User: The target is a polymerase nucleotidyl transferase domain-containing protein from unclassified Acidobacteriota, possibly just one domain of it.

Target sequence: MGRSPAAVRLPVVVQTTLDAFVAGVRERFGPRVAEIRLFGSYARAEATEDSDVDCLVLLDRVDQDDDRAVTNLAADLTWQIAGVVVSPMTMSVAEFEAWKALERRTPLEIEREGIPL

Starting nanobody, numbered sequentially along the chain: QVQLVESVGGLVQPGDSLRLSCAASGPVLKIKASAWFRQVPGKEREFVSHILKSGKTNYADSVEGRFTISRDSAKRTVYLQMNTLAPEDTAAYYCAAKVLVEDDDGGLVIIQSWGQGTLVTVSS

Predicted structure:
């Protein structure tokens, strides 16, 4: 069960950046977007000045062009908006489910602590 | 205050290599990220590459495999190794950095600095 945005307050610049990232991903991929989720230290309310804005992007499928599109959007925002670094993780729903089935720490943390965007 | 100074670029032939450097000076506590951008006159500035504090790198499609970003944290310097240069790589190259600094009240803030740019010309 992920944390709600109301339980974690984000700096205005981080929220603005997340809104732009989400909008860009949804504009590029449309119905292919299964989920976008904030995770990591911001989702845990443990962020510092050194923290990245970690985002999971789940698509129906992911090829190199899809991954590059998300990575390029994140890089553009990182350098257009002072004070943030956007760090995306892009994968297909099937890949994420397989990763969770291996019971690794990160996908279990994303599922437990991640905040839907 | 915080300044970024790029190395001198140059005029090179297609297929040549060139290495750019960018040194940060001033009251920098930490460099969170460094980047290279480029701009052809009359066009918008284009992302080339960045390297994050974690060491993670990203490259524009047009340069991946040919360009390599790296850094020397002790020297506060970021580098761009440009191999297999083509006329399409002709541009002004700018470095950028996100840096942690102390503000006037002793708080911590991240600012973004840009270099003045350096011209790389690849003859046609």
């Amino acid at each position: 069960m992920g944390r709600s945005p109301a339980a974690v307050r984000l700096p205005v610049v981080v929220q603005t950046t997340l809104d732009a990232f989400v909008a860009g991903v949804r504009e590029r991929f449309g119905p292919r977007v299964a989920e976008i989720r904030l995770f990591g230290s911001y989702a845990r309310a443990e962020a510092t000045e050194d923290s990245d804005v970690d985002c999971l992007v789940l698509l129906d499928r992911v090829d190199q062009d899809d991954d590059r599109a998300v990575t390029n959007l994140a890089a553009d925002l990182t350098w257009q908006i002072a004070g943030v670094v956007v760090s995306p993780m892009t994968m297909s729903v099937a890949e994420f489910e397989a990763w969770k089935a291996l019971e690794r720490r990160t996908p279990l943390e994303i599922e437990r602590e991640g905040i839907p965007l | 205050q915080v300044q970024l100074v790029e190395s001198v670029g140059g005029l090179v032939q297609p297929g040549d290599s060139l290495r750019l450097s960018c040194a940060a000076s001033g009251p920098v506590l930490k460099i969170k990220a460094s980047a290279w951008f480029r701009q052809v006159p009359g066009k918008e500035r284009e992302f080339v590459s960045h390297i994050l504090k974690s060491g993670k790198t990203n490259y524009a499609d047009s340069v991946e495999g040919r360009f390599t970003i790296s850094r020397d944290s002790a020297k506060r310097t970021v580098y761009l190794q440009m191999n297999t240069l083509a006329p399409e790589d002709t541009a002004a190259y700018y470095c950028a950095a996100k840096v942690l600094v102390e503000d006037d009240d002793g708080g911590l803030v991240i600012i973004q600095s840009w270099g003045q740019g350096t011209l790389v010309t690849v003859s046609s």

Every statement about binding here is inferred from computed structures, and nothing is measured.

In the first round, what does p.Lys32Asn/p.Gln112Trp do to binding?

Reply: Predicted binding becomes weaker. In the starting design, CDR1 Lys32 lies against target Asp50 and Val85 and hydrogen-bonds to the Ser51 backbone. CDR3 Gln112 rests on target Trp79 and hydrogen-bonds to its backbone. The variant cannot be placed reliably, so its contacts are unknown. Losing a positive charge beside an acidic loop could hurt, as could adding a bulky ring beside Trp79.

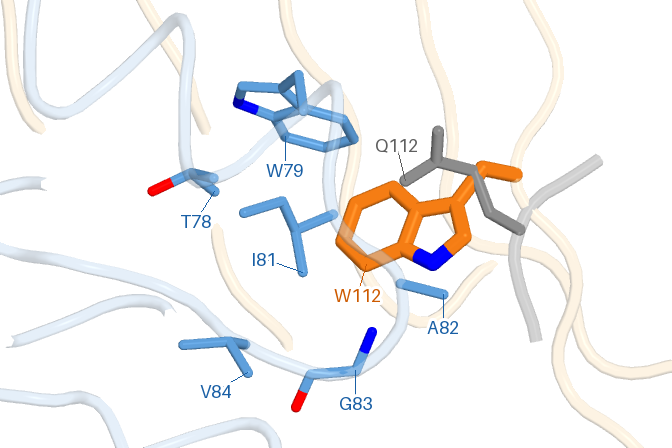
Close-up of p.Gln112Trp with target Thr78 through Val84, showing the old side chain in gray, the new one in orange and target residues in blue. Here and below, any dashes link polar atoms that lie close in one sampled model; the discussion ignores those that don't recur across predictions.

User: What verdict would you give p.Ala35Leu/p.Lys56Ile?

Reply: Unfavourable; predicted binding falls sharply. CDR1 Ala35 sits against target Trp79, while CDR2 Lys56 only grazes target Pro88. No dependable complex emerges for the variant. Leucine may fill space that the tryptophan needs, though the paired substitutions cannot be judged separately.

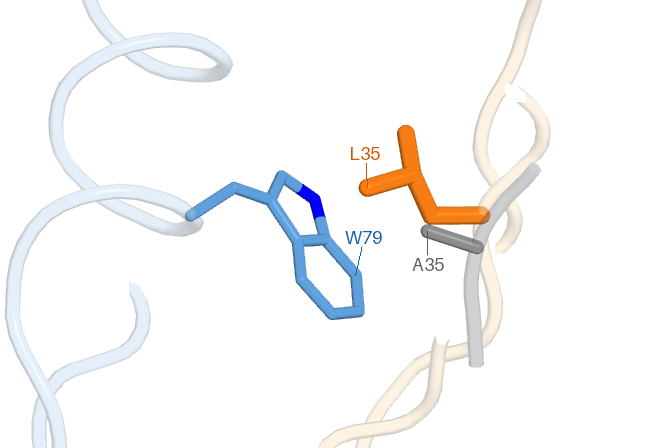
Close-up of p.Ala35Leu with target Trp79.

User: Is p.Ser34Ile/p.Ala96Tyr a gain-of-affinity change?

Reply: No, it reduces predicted affinity. CDR1 Ser34 has only marginal contact with target Trp79, but CDR3 Ala96 lies directly against it. The variant's binding mode is uncertain. My inference is that a tyrosine ring is too large for the space alanine occupies.

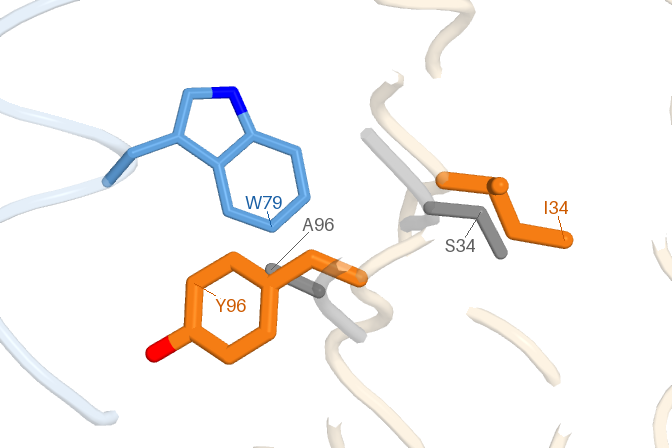
Close-up of p.Ala96Tyr and p.Ser34Ile with target Trp79.

User: How does p.Lys53Asn/p.Gln112Leu affect binding?

Reply: Binding is predicted to weaken. CDR2 Lys53 forms a salt bridge with target Asp50, which neutral asparagine cannot do. Leucine at binder position 112 has no polar group to replace glutamine's hydrogen bond to the target Trp79 backbone. Either could matter, and the modelled complex is too uncertain to say more.

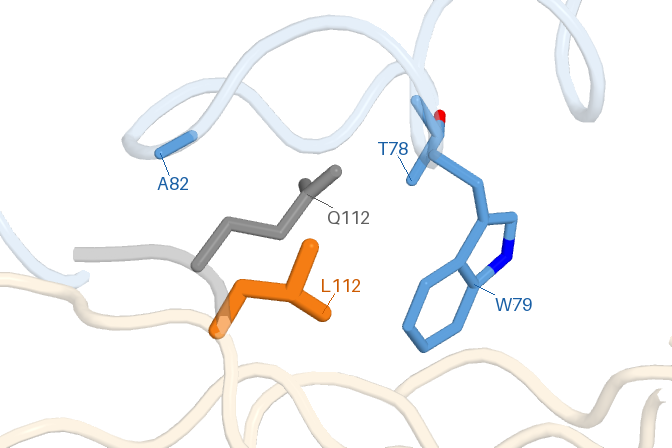
Close-up of p.Gln112Leu with target Thr78, Trp79 and Ala82.

User: What is your verdict on p.Lys32His/p.Leu52Met?

Reply: Unfavourable, with a large predicted loss. The variant has no trustworthy placement on the target. CDR2 Leu52 only brushes target Val85, so I suspect binder position 32 more. Histidine is shorter than lysine and mostly uncharged, which probably makes it a poorer partner for the target's Asp50 loop.

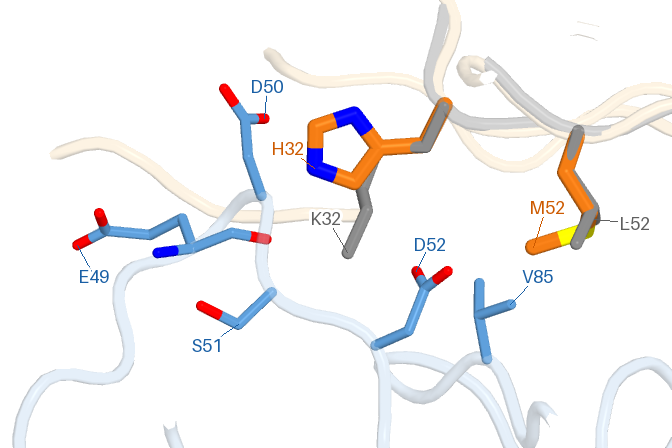
Close-up of p.Lys32His and p.Leu52Met, laid onto the earlier design's pose, with target Glu49 through Asp52 and Val85.

User: Does p.Ser34Trp/p.Ala35Met gain affinity?

Reply: No, predicted affinity drops steeply. Both substitutions put large side chains in place of small ones near target Trp79, and no convincing complex results. Both variants that enlarge binder Ala35 fare badly, suggesting that its small size leaves room for the target's ring, though neither changes it alone.

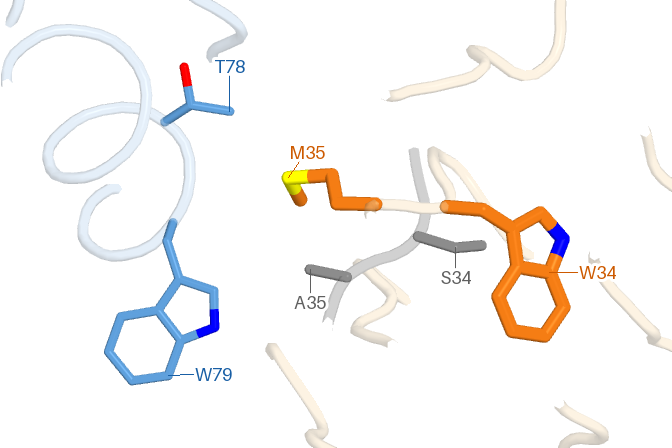
Close-up of p.Ala35Met and p.Ser34Trp with target Thr78 and Trp79.

User: What consequence does p.Ala33Met/p.Ser34Met have?

Reply: Modelled binding becomes weaker. CDR1 Ala33 touches target Trp79, and methionine there extends to Thr78 and Val85 as well. Binder Met34 makes no consistent contact. Meanwhile, CDR2 His50 loses both its hydrogen bond to target Trp79 and its packing against the ring. Met33 may disturb how the tryptophan sits, costing more than its added contacts repay.

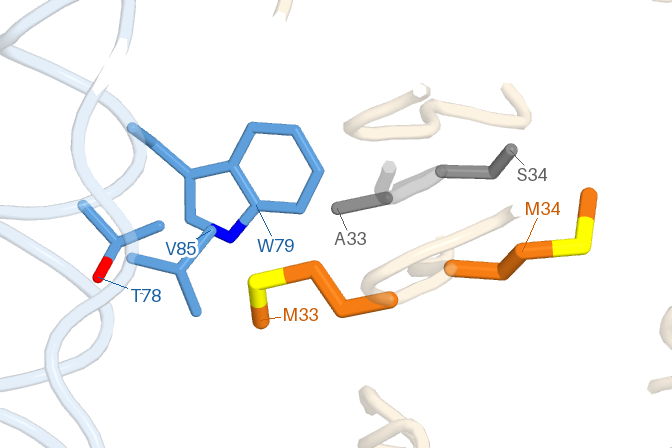
Close-up of p.Ala33Met and p.Ser34Met with target Thr78, Trp79 and Val85.

User: How would you judge p.Ser34Phe/p.Lys98Ser?

Reply: Unfavourable; predicted binding goes down a long way. CDR3 Lys98 runs along target Thr78 and Trp79 and hydrogen-bonds to the backbone of Thr78 and Ile81. Lysine suits such a spot because backbone carbonyls at a helix end attract positive charge. The variant's position is unresolved, but serine probably lacks the reach for that job. Phenylalanine at binder position 34 may contribute too.

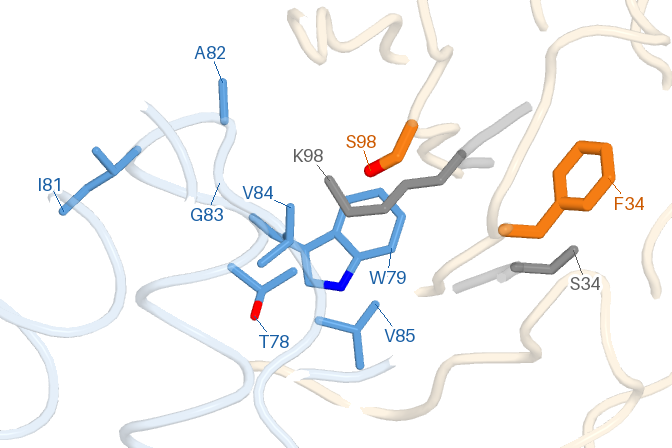
Close-up of p.Lys98Ser and p.Ser34Phe with target Thr78, Trp79 and Ile81 through Val85.

User: Is there an affinity gain from p.Lys53His/p.Gln112Arg?

Reply: No, predicted affinity is about the same. Binder His53 gives up the salt bridge to target Asp50 and finds no lasting replacement. Binder Arg112 keeps the packing and backbone hydrogen bond at target Trp79 and adds a bond to the Gln80 backbone, while binder Lys98 gains one to the target Val84 backbone. These changes may offset each other. The starting sequence remains the working design.

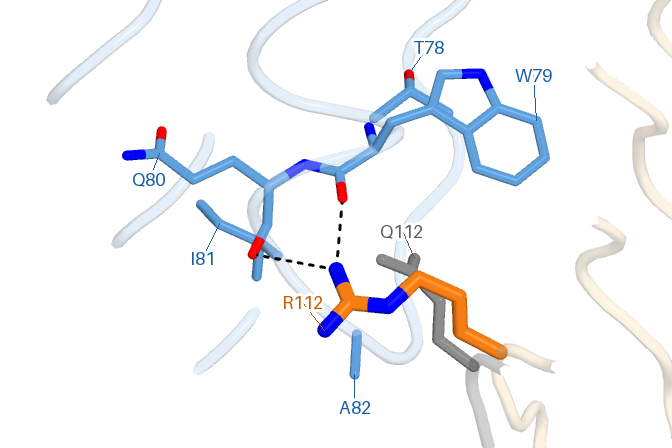
Close-up of p.Gln112Arg with target Thr78 through Ala82.

User: What happens to binding with p.Leu52Ile/p.Leu100Arg?

Reply: It weakens in the prediction. Binder Ile52 sits more fully against target Val85 than leucine does. CDR3 Leu100 rests on target Glu49, and arginine in its place forms salt bridges with both Glu49 and Asp50. These contacts look helpful and do not explain the loss.

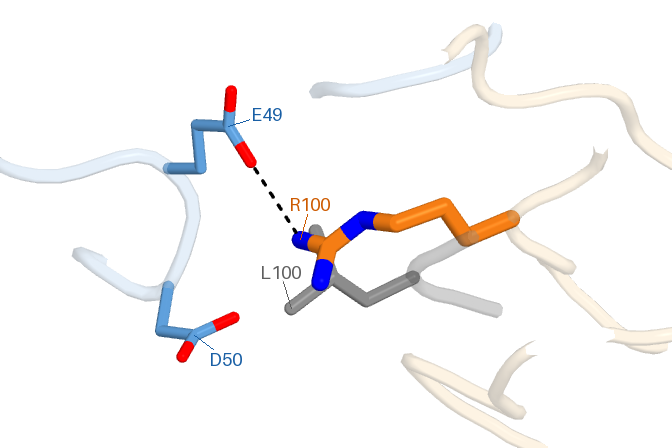
Close-up of p.Leu100Arg with target Glu49 and Asp50.

User: What verdict does p.Ser34Met/p.Gly107Lys get?

Reply: Favourable; predicted binding goes up. Binder Met34 only skims target Trp79, as serine does, and CDR3 position 107 makes no consistent target contact as either glycine or lysine. Elsewhere, framework Phe47 gains contact with target Trp79, while framework Asp61 loses its salt bridge to target Arg68. The benefit may be indirect, and neither substitution can be credited alone. Met34 is evidently tolerated here, which points toward Met33 as the trouble in their earlier pairing. Both substitutions enter the working design.

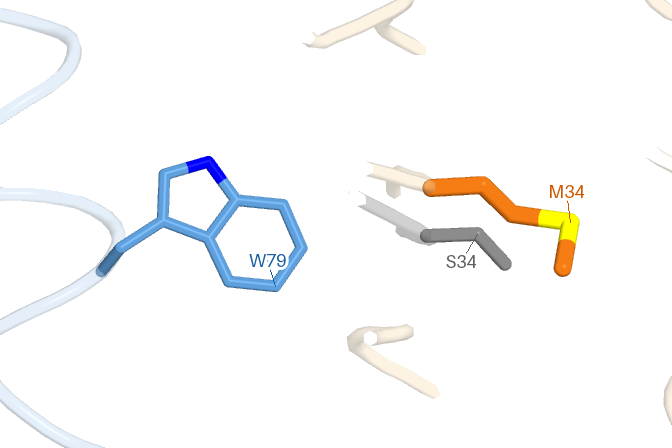
Close-up of p.Ser34Met with target Trp79.

User: Is p.Lys32Glu/p.Thr57Val a gain-of-affinity change?

Reply: No, it greatly reduces predicted affinity. In the working design, Lys32 forms salt bridges with target Asp50 and Asp52, hydrogen-bonds to the Asp50 backbone and touches Val85. Glutamate still touches Asp50 but brings a negative charge close to both aspartates. CDR2 Val57 loses threonine's faint contact with target Thr71. Binder Lys30 also loses its packing on target Asp50, and binder Asn58 its hydrogen bond to target Asn72. Charge repulsion is the likeliest cause, consistent with the losses in the other variants that remove Lys32.

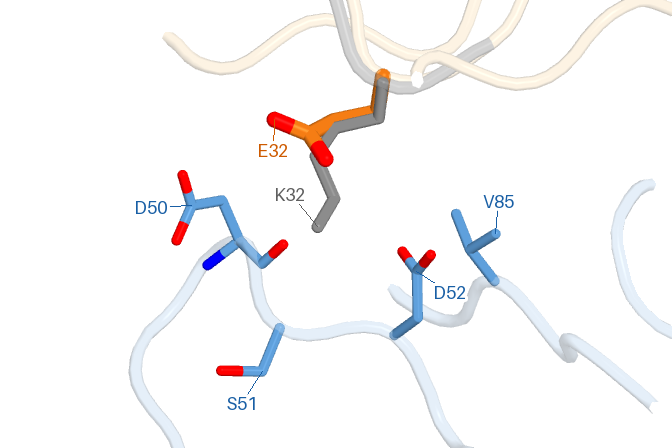
Close-up of p.Lys32Glu with target Asp50, Ser51, Asp52 and Val85.

User: What effect does p.Lys56Gln/p.Ile110Leu have on binding?

Reply: Predicted binding becomes stronger. In the working design, Lys56 hydrogen-bonds to the target Pro88 backbone, whereas glutamine only grazes Pro88 and Thr71. CDR3 Ile110 contacts target Gly83, and leucine reaches Val84 too. Binder Lys98 gains contact with target Val85, and binder Asp61 regains its salt bridge to target Arg68. A closer nonpolar fit along the target's Gly83 to Val85 stretch may outweigh the lost hydrogen bond. Both substitutions are carried forward.

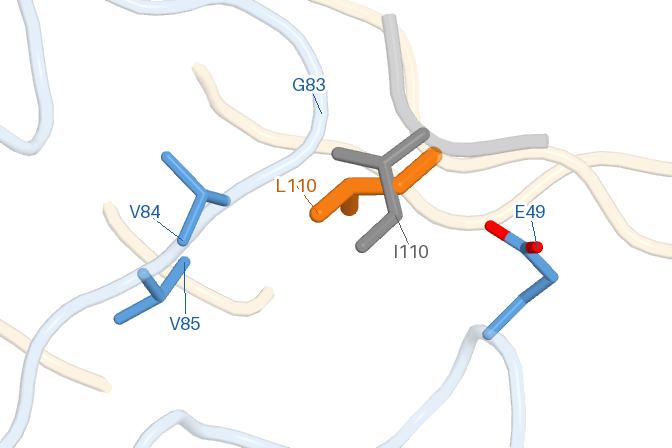
Close-up of p.Ile110Leu with target Glu49, Gly83, Val84 and Val85.

User: How would you rate p.Asn58Ala/p.Leu108Val?

Reply: Favourable, with a large predicted gain. CDR2 Asn58 hydrogen-bonds to target Thr71 and Asn72 and lies against Thr71 and Ala75. Alanine keeps only the packing on Thr71. However, the backbone of binder Tyr59 now hydrogen-bonds to target Asn72, and binder Gln56 settles against target Pro88 and bonds to its backbone. CDR3 position 108 just brushes target Glu49 as either leucine or valine. The smaller residue at 58 may let CDR2 sit better against the helix, though its effect is not isolated. The working design keeps both.

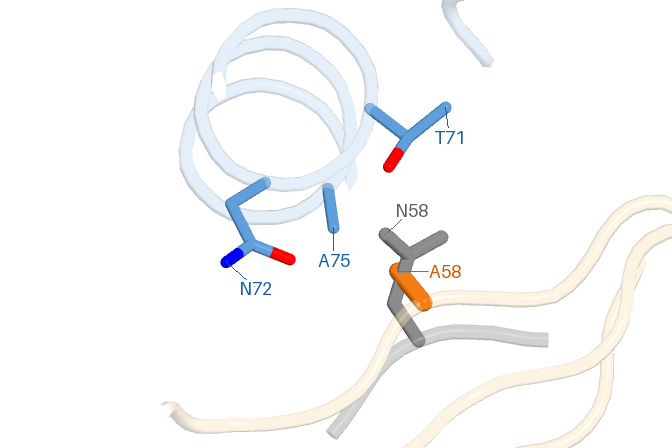
Close-up of p.Asn58Ala with target Thr71, Asn72 and Ala75.

User: Does p.Ala58Pro/p.Leu100Pro improve affinity?

Reply: No, predicted affinity falls heavily. In the working design, Ala58 rests on target Thr71 and Leu100 on target Glu49 and Asp50. The variant has no reliable modelled position. Proline restricts the backbone and removes its amide hydrogen, so either substitution could distort a binding segment.

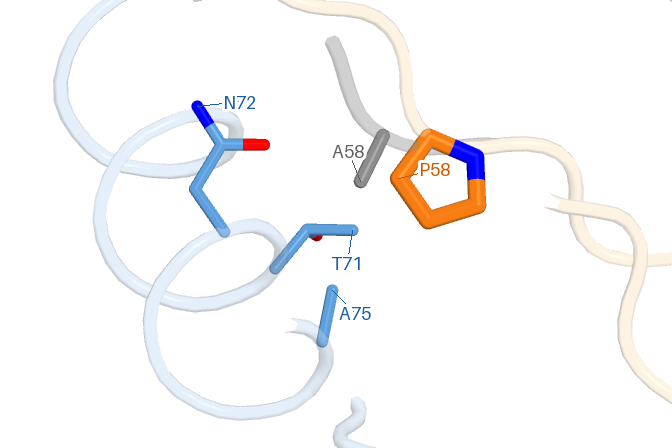
Close-up of p.Ala58Pro with target Thr71, Asn72 and Ala75.

User: Which design is best overall?

Reply: It is the one carrying p.Ser34Met/p.Lys56Gln/p.Asn58Ala/p.Gly107Lys/p.Leu108Val/p.Ile110Leu. It is predicted to bind far better than the start, and its interface is modelled with confidence.

Final sequence: QVQLVESVGGLVQPGDSLRLSCAASGPVLKIKAMAWFRQVPGKEREFVSHILKSGQTAYADSVEGRFTISRDSAKRTVYLQMNTLAPEDTAAYYCAAKVLVEDDDGKVVLIQSWGQGTLVTVSS

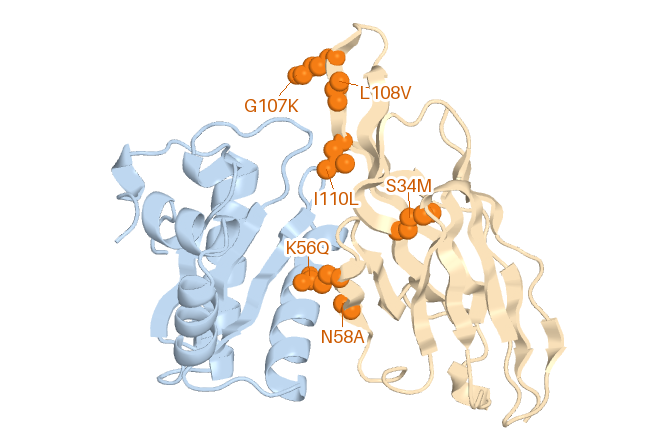
The whole final complex, with the target in pale blue, the binder in pale orange and side chains that differ from the start as orange spheres.

User: What does this target want from a binder?

Reply: Above all, the predictions favour a snug pocket for target Trp79. The binder provides small alanines at 33, 35 and 96, aromatic Phe37 and Phe47, and a hydrogen bond from His50. Binder Lys98 lies alongside and bonds to the backbone of target Thr78, Ile81 and Val84. At binder position 112, long polar side chains such as glutamine or arginine appear more suitable than leucine or tryptophan.

At the target's acidic loop, the predictions favour binder Lys30 pairing with Asp50 and binder Lys32 with Asp52, along with Leu100 resting on Glu49 and Asp50. Binder Leu110 and Leu52 supply nonpolar contact with target Val84 and Val85, respectively. Along the target helix, a small residue at binder position 58 is favoured, with the neighbouring Tyr59 backbone bonding to target Asn72 and Gln56 reaching target Pro88.

The predictions argue against enlarging the pocket alanines, replacing Lys32 (especially with an acid), shortening Lys98, or putting prolines at 58 and 100. Because every substitution comes with a partner, these preferences remain inferences. Extra contacts alone are a poor guide, since the Arg100 variant adds salt bridges and loses predicted affinity, while the Ala58 variant gives up side-chain hydrogen bonds and gains it.